# Shaping a nanobody against Eikenella corrodens RodA

The starting design is a nanobody that rests its CDR2, its CDR3 and part of its framework against the target, the rod shape-determining protein RodA from Eikenella corrodens (possibly a single domain of it).

Starting nanobody: DVQLVESGGGVVQPGGSLRLSCVASGYTFSFDIMGWYRQAPGKEREKVAHIYSNGRTRYADSAKGRFTISRDESKNTVYLQMNSLRPEDTAAYYCRAMDFWTITAYWGQGTLVTVSS

Target: MLIQEHQPTSACHIDHYQPGQIEIDGHTYRQAVLLDGGGGVQTVNLHSAAELQAADLALAAASRPEVILIGTGERQQFLHPRIAAAASGIGVECMHTAAAVRTYLLLQSEGRRIWAWLWP

The predicted pose of the binder on its target:
Amino acid sequence: MLIQEHQPTSACHIDHYQPGQIEIDGHTYRQAVLLDGGGGVQTVNLHSAAELQAADLALAAASRPEVILIGTGERQQFLHPRIAAAASGIGVECMHTAAAVRTYLLLQSEGRRIWAWLWP
Amino acid sequence: DVQLVESGGGVVQPGGSLRLSCVASGYTFSFDIMGWYRQAPGKEREKVAHIYSNGRTRYADSAKGRFTISRDESKNTVYLQMNSLRPEDTAAYYCRAMDFWTITAYWGQGTLVTVSS
């Protein structure tokens, strides 16, 4: 018999996004958040994605997610190639946050483990 | 306006079964995800089960093996078959539906499930 229960519901659920705020598991965040792929949500004390350093990307890659998503806020911001390269072996996708959230939701629906920084 | 209406709650003895239904109206496309949450008195709302439009399902540990989520794509309806009910399953059960494009979750008003001898 087919069994349909292969993953726990501990993964976080994004409930809403609009510029300036993200709602996750019933909580509203008005600052950057890190979704680490294990169901945790952490606030991040960086004002923009441009403040990410190589060490941050290396730490993300060490957890071996299938992809690193960076939602840069209402407008697209670019990550310096040297910083992105620090995630060697893991794809880094950088886009404005609405697109990043949609990508996160789609990949999550496919059972993928995603590391995401999201600036509202 | 999008509205989600739950039904099927009630009072049942331990070991019994209930089938919850949630019908969405005011939305012309299928939701990307529909599911069930519950909240017992004095506790935080918790995930129970959800189902994506691609057919993948997820269950809370407390629901695995006892509950089955399914959906009727033609009617924007999600079901929760609850078997082997226990007193700790007593809660208000809420339907949630979300469209990935708008990035907005919609909630029902809830249906009460009471499991007591």
């Amino acid at each position: 018999m087919l069994i349909q229960e292969h993953q726990p519901t501990s993964a976080c659920h994004i409930d809403h996004y609009q510029p300036g705020q993200i709602e996750i598991d019933g909580h509203t965040y008005r600052q950057a958040v890190l979704l680490d792929g294990g169901g945790g949500v952490q606030t991040v004390n960086l004002h923009s994605a441009a403040e990410l350093q190589a060490a941050d990307l290396a730490l993300a890659a060490a957890s071996r997610p299938e992809v690193i998503l960076i939602g840069t806020g209402e407008r697209q911001q670019f990550l310096h190639p040297r910083i992105a390269a620090a995630a060697s072996g893991i794809g880094v996708e950088c886009m404005h946050t609405a697109a990043a959230v949609r990508t996160y939701l789609l990949l999550q629906s496919e059972g993928r483990r995603i590391w995401a920084w999201l600036w509202p | 306006d999008v509205q989600l209406v739950e039904s099927g709650g009630g009072v049942v003895q331990p070991g019994g079964s209930l089938r919850l239904s949630c019908v969405a109206s005011g939305y012309t496309f299928s939701f990307d995800i529909m599911g069930w949450y519950r909240q017992a008195p004095g506790k935080e709302r918790e995930k129970v089960a959800h189902i994506y439009s691609n057919g993948r399902t997820r269950y809370a540990d407390s629901a695995k093996g006892r509950f089955t989520i399914s959906r009727d794509e033609s009617k924007n309806t999600v079901y929760l078959q609850m078997n082997s009910l226990r007193p700790e399953d007593t809660a208000a059960y809420y339907c949630r539906a979300m469209d990935f494009w708008t990035i907005t979750a919609y909630w029902g008003q809830g249906t009460l499930v009471t499991v007591s001898s």

Numbering runs sequentially along each chain, not by an antibody scheme. CDR3 pairs with the target strand D15–Y17 and lies across the target helix A98–E110. CDR2 meets the end of that helix, while framework residues Y37 and K47 reach target H13. All structures and outcomes here come from computation, with no laboratory measurement behind them.

## R58V

Problem: In CDR2, R58 lies against target Q7 and hydrogen-bonds to the backbone of target Q108. What does a short, branched valine do here?

Solution: Predicted binding is improved, and this mutant becomes the current lead. V58 only grazes target P8, so its contacts do not explain the gain.

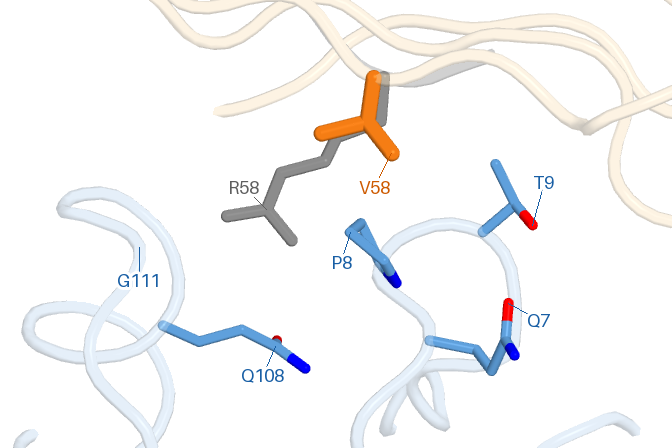
R58V, with the old side chain gray, the new one orange, and target Q7, P8, T9 and Q108 blue. These views use one predicted model apiece and draw its polar contacts as dashes; the text goes by what most predictions agree on, which may be fewer bonds.

## Y52F

Problem: Y52 in CDR2 rests on target S109. What happens when it loses its hydroxyl?

Solution: The mutant scores below the current lead. F52 touches target Q108 and S109, but binder F100 loses target L106. The hydroxyl may suit this polar end of the helix.

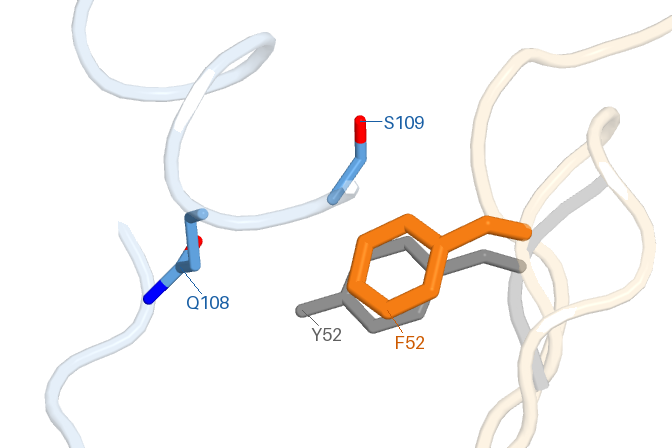
Y52F beside target Q108 and S109.

## R56G

Problem: In the current lead, CDR2's R56 bonds to the backbone of target Q108 and leans on target E110. How does glycine compare?

Solution: Predicted binding is sharply reduced. G56 makes no lasting contact. Arginine's reach probably secures the helix end, and glycine may also loosen the loop.

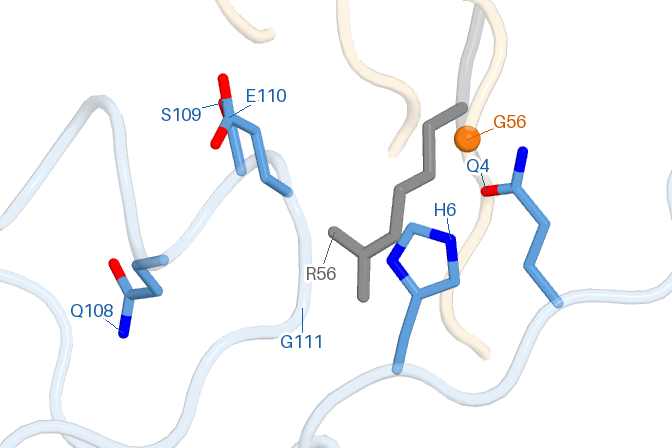
R56G near target Q108, S109, E110 and G111.

## Y52R

Problem: Binder Y52 sits on target S109, next to the acidic E110. What follows from a positive charge here?

Solution: Predicted binding is reduced. R52 keeps the contact and forms a salt bridge with target E110, but the pose shifts. Although other contacts appear, binder K47 loses target A11, H13 and D25, which may outweigh the new charge pair.

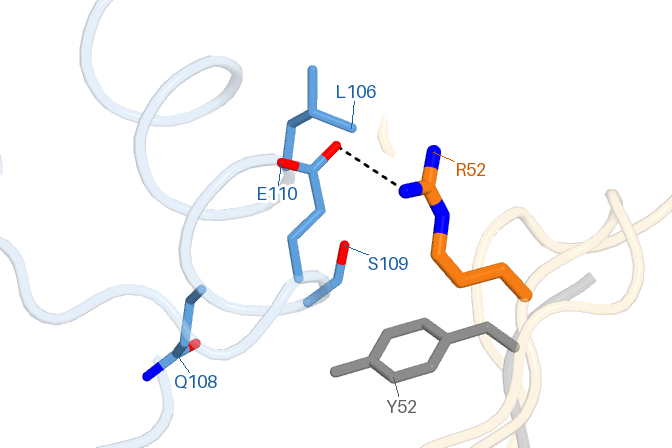
Y52R with target L106, Q108, S109 and E110.

## I33R, Y52F, M98E, T104N

Problem: I33 in CDR1 has no regular partner, and Y52 touches target S109. In CDR3, M98 covers target I14 and L105, and T104 bonds to target H16. How do these mutations fare together?

Solution: They score far below the current lead, and no reliable pose emerges. Glutamate beside hydrophobic residues could be costly, though Y52F is already unfavorable alone.

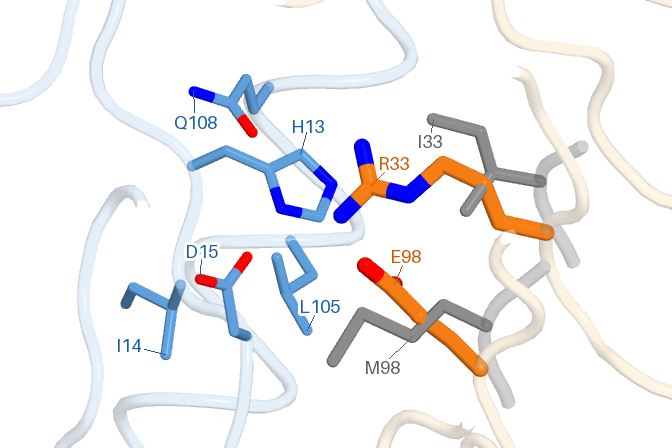
M98E and I33R with target H13, I14, D15 and L105.

## M98K, F100V, I103N, A105K

Problem: Along CDR3, M98 touches target I14 and L105, and F100 covers target L105, L106 and S109. I103 nestles among target H16, Y17, A98, V101 and R102, while A105 pairs backbones with target D15. What comes of changing them all?

Solution: Predicted binding is greatly reduced, and the nanobody's placement is uncertain. Losing hydrophobic cover over strand and helix is a plausible cause.

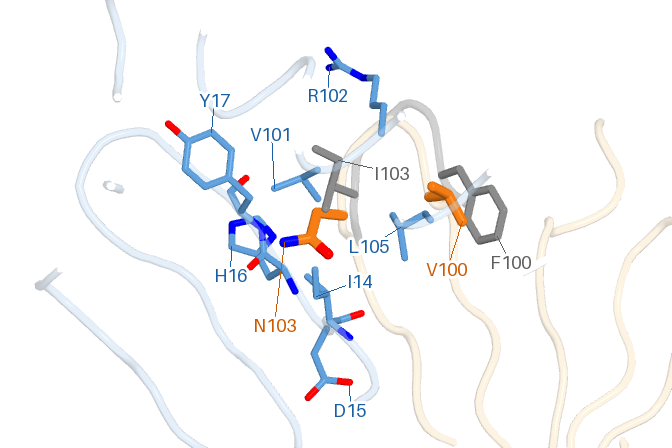
I103N and F100V, laid onto the earlier design's pose, with target Y17, V101, R102 and L105.

## N54Q, V58L, I103W, T104S

Problem: CDR2's N54 bonds to the backbone of target S109, and V58 grazes target P8. I103 sits between the target's strand and helix, and T104 bonds to target H16. How does a mostly larger set perform?

Solution: It scores far below the current lead and yields no dependable pose. Tryptophan may be too bulky for the site, but its effect is not isolated.

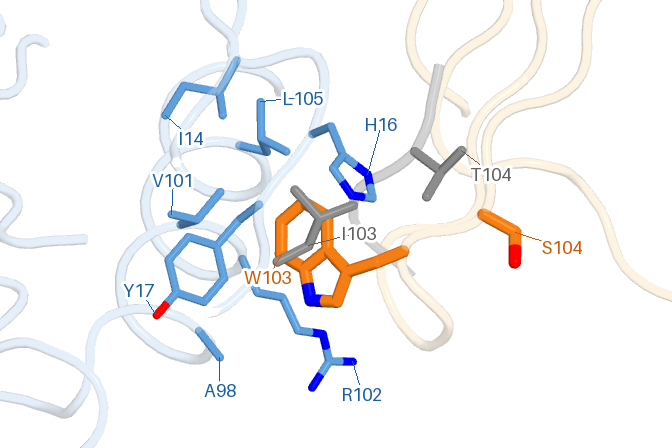
I103W and T104S among target H16, Y17, A98 and V101.

## N54A, Y59H, W101Y, I103K

Problem: N54 bonds to target S109, while CDR2's Y59 now lacks a stable contact. CDR3's W101 lies on target R102 and bonds to it through its own backbone, and I103 touches target Y17 and V101. What is the combined effect?

Solution: A large reduction in predicted binding follows, without a trustworthy pose. One suspect is the lysine charge in a largely nonpolar niche.

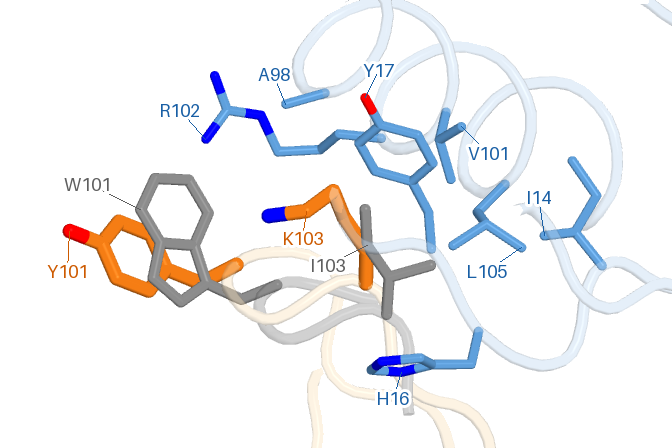
I103K and W101Y near target Y17, A98, V101 and R102.

## V58P, R96F, F100I, I103V

Problem: CDR3's R96 bonds to the backbone of target I14 and forms a salt bridge with target D15. V58 brushes target P8, and F100 and I103 cover the helix. Where do these all-nonpolar replacements land?

Solution: They score far below the current lead. P58 meets target T9, F96 trades the polar bonds for contact with target H13, and I100 stays on the helix. V103 loses target Y17, A98 and R102, while binder Y37 and K47 release target H13. Underfilling and lost polar bonds may both contribute.

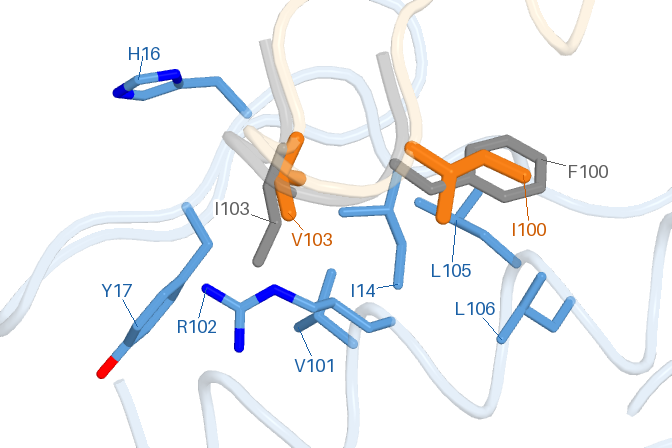
I103V and F100I with target H16, V101, R102, L105 and L106.

## F31L, M98Q, W101Y, I103L

Problem: CDR1's F31 makes no lasting contact, M98 touches target I14 and L105, and W101 leans on target R102. I103's backbone bonds to target H16 and Y17. What do these fairly conservative mutations bring?

Solution: Predicted binding is strongly reduced. L31 stays unengaged, Q98 exchanges packing for a bond to the backbone of target I14, and Y101 keeps only its backbone bond. L103 occupies the niche without the strand bonds. Weaker strand pairing and lost methionine packing are possible causes.

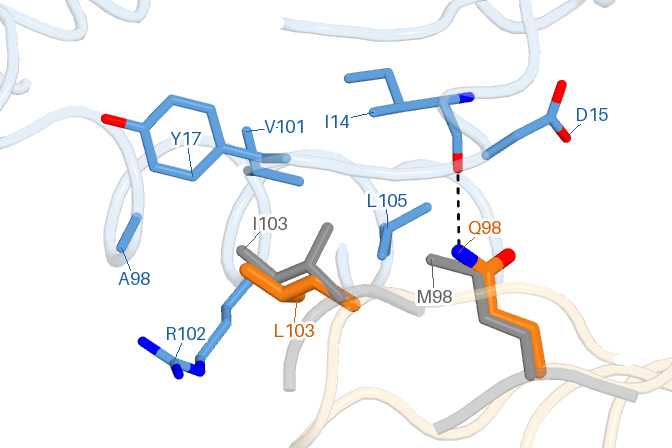
I103L and M98Q beside target I14, Y17, V101 and L105.

## I33S, Y52K, Y59R, I103R

Problem: Binder I33 and Y59 have no steady partners, Y52 touches target S109, and I103 fills the niche beside target V101. How does added positive charge play out?

Solution: The mutant scores far below the current lead and cannot be placed reliably. Arginine probably suits the niche poorly, especially near target R102, though the other mutations may contribute.

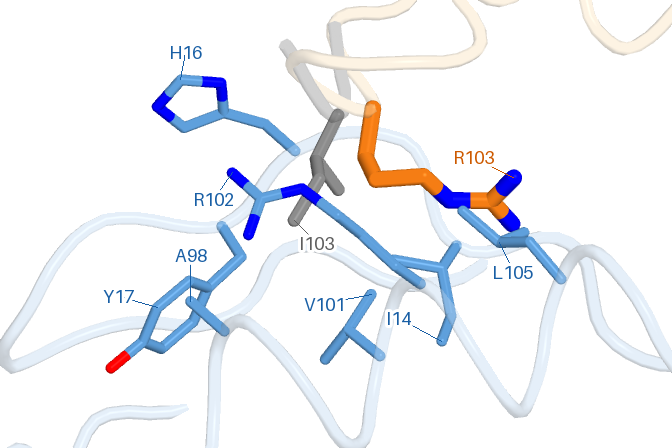
I103R, laid onto the earlier design's pose, with target Y17, A98, V101 and R102.

## F29S, D32H, M34T, W101Y

Problem: F29, D32 and M34 in CDR1 make no consistent target contact, while W101 rests on target R102. What results from replacing them?

Solution: Predicted binding is improved, and all these mutations enter the current lead. H32 bonds to the backbone of target L105 and presses on target L105 and L106. S29 and T34 stay unengaged, Y101 retains just its backbone bond, and F100 swaps target S109 for R102. The new CDR1 foothold is a likely contributor, although it is not tested alone.

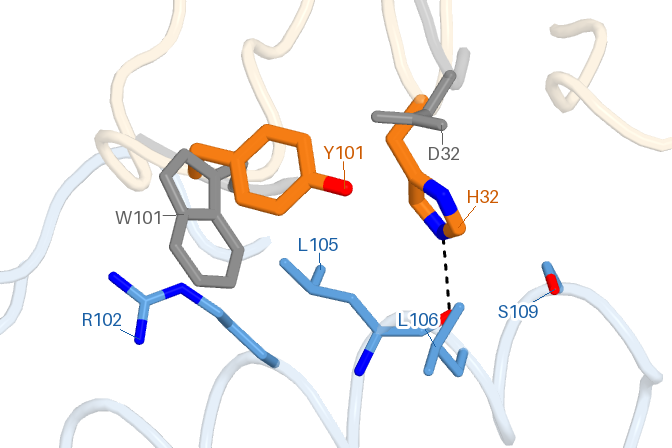
D32H and W101Y with target R102, L105, L106 and S109.

## H32D, Y52L, N54D, F100L

Problem: Binder H32 and F100 share target L105 and L106, Y52 touches target Q108 and S109, and N54 bonds to the latter. How do aspartates and leucines compare?

Solution: This mutant scores below the current lead. Neither aspartate holds a contact, L52 only skims target S109 and E110, and L100 stays on the helix. The pose shifts, giving R56 a salt bridge to target E110 but parting Y37 and K47 from target H13. The acids may be ill suited to a helix end rich in carbonyl oxygens.

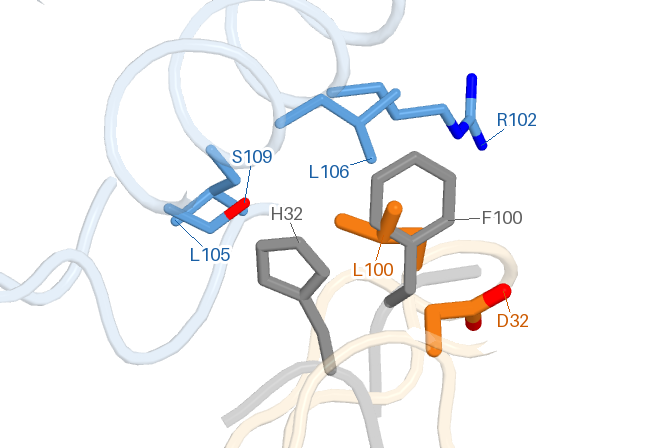
F100L and H32D against target R102, L105, L106 and S109.

## T102A

Problem: T102 in CDR3 lightly brushes target Y17. What does trimming it to alanine do?

Solution: Predicted binding is essentially unchanged, so the current lead stays. A102 brushes the same residue, though binder I103 stops packing against target H16. The threonine side chain seems to add little.

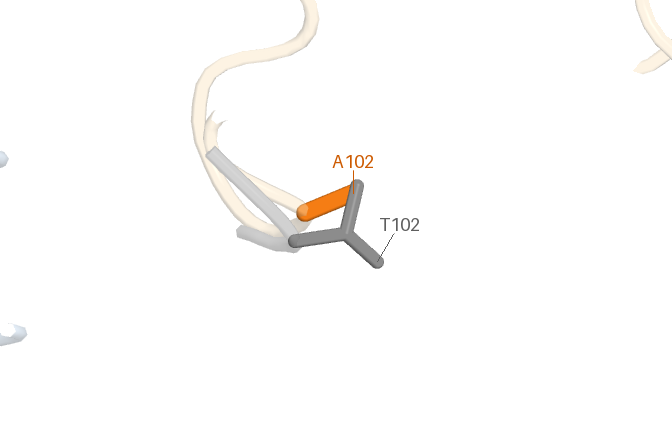
T102A, with no target residue near enough to draw.

## R96Y

Problem: Binder R96 touches target H13, bonds to the backbone of target I14 and pairs with the charge of target D15. What happens with tyrosine?

Solution: The mutant scores about level with the current lead, and R96 is retained. Y96 hydrogen-bonds to target D15, suggesting that a neutral donor can stand in for the salt bridge.

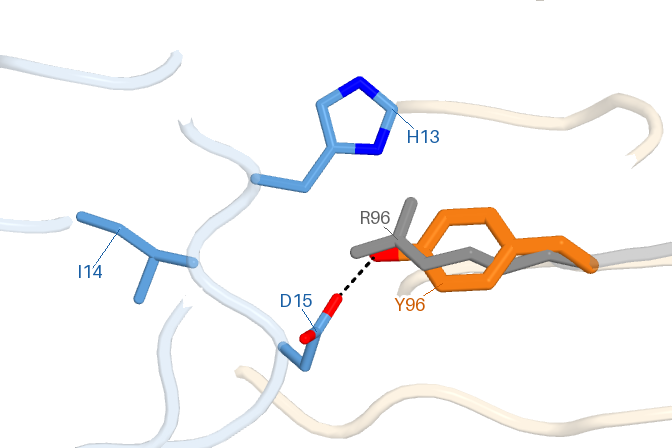
R96Y beside target H13, I14 and D15.

## N54Y, R56K, R96A, I103L

Problem: Binder N54 and R56 bond to the target backbone at S109 and Q108, R96 pairs with target D15, and I103 occupies the niche. How does this combination fare?

Solution: Predicted binding is heavily reduced, and no pose is convincing. Disturbing polar anchors on helix and strand at once may be responsible.

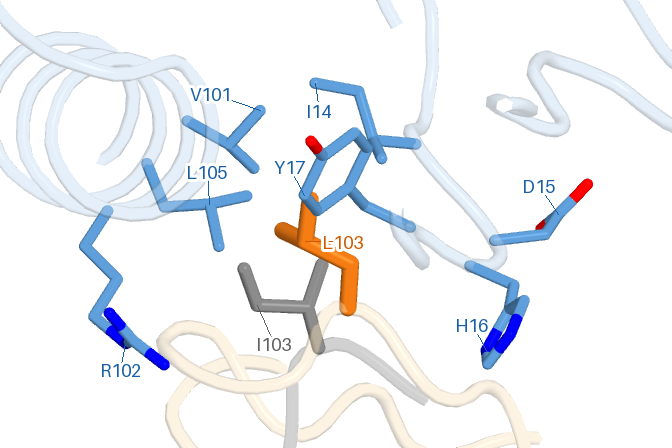
I103L, laid onto the earlier design's pose, with target H16, Y17, V101 and R102.

## I33A, S53I, T102A, I103L

Problem: I33 now grazes target H13, CDR2's S53 has no stable partner, and T102 brushes target Y17. I103 fills the niche and bonds to the strand. What do these mutations yield?

Solution: The mutant scores above the current lead and replaces it. A33 and I53 make no lasting contact, and A102 still brushes target Y17. L103 keeps the strand bonds and fits against target Y17, A98, V101 and R102, while F100 gains a backbone bond to target R102. Leucine also appears in much poorer mutants, so its value probably depends on its neighbors, and no single mutation can take the credit.

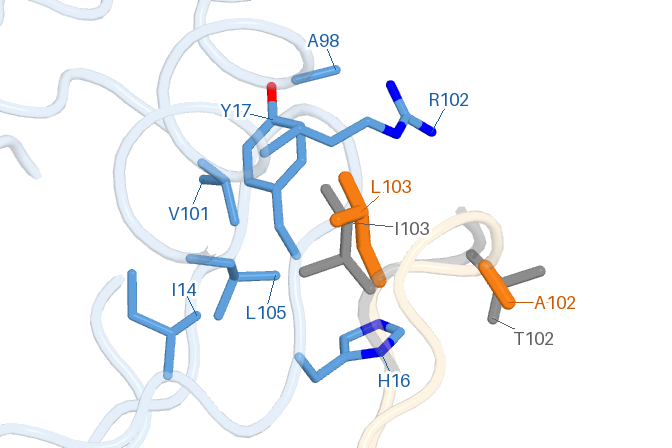
I103L and T102A with target H16, Y17, A98, V101 and R102.

## The resulting design

The best design overall carries F29S, D32H, I33A, M34T, S53I, R58V, W101Y, T102A and I103L. It scores far above the start, and its interface is predicted with confidence.

Final nanobody: DVQLVESGGGVVQPGGSLRLSCVASGYTSSFHATGWYRQAPGKEREKVAHIYINGRTVYADSAKGRFTISRDESKNTVYLQMNSLRPEDTAAYYCRAMDFYALTAYWGQGTLVTVSS

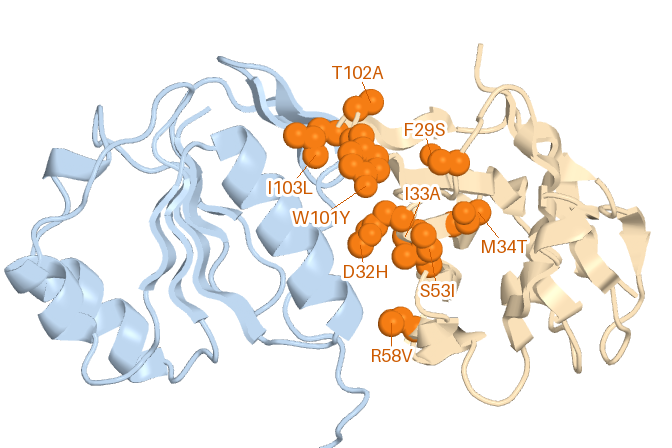
The final complex, with the target pale blue, the binder pale orange and side chains that differ from the start as orange spheres.

## What this target wants

The predictions favor a CDR3 whose backbone, at positions 103 and 105, pairs with target D15–Y17, with leucine or isoleucine at 103 filling the adjacent niche. They also favor covering target L105 and L106 with rings and nonpolar side chains, as binder H32, M98 and F100 do.

Around this core, the preferred contacts are polar. Binder Y52, N54 and R56 hold the helix end at target Q108–E110, and single mutations support tyrosine at 52 and a long donor at 56. Binder position 96 accepts arginine or tyrosine facing target D15, while framework Y37 and K47 hold target H13. Small side chains suffice at binder positions 58 and 102.

The predictions disfavor glycine at binder position 56 and changes that pull the framework off target H13, even when a new salt bridge appears. They also argue against charged, polar, oversized or undersized side chains at binder position 103 and polar ones at 98, though that evidence comes only from combined mutations.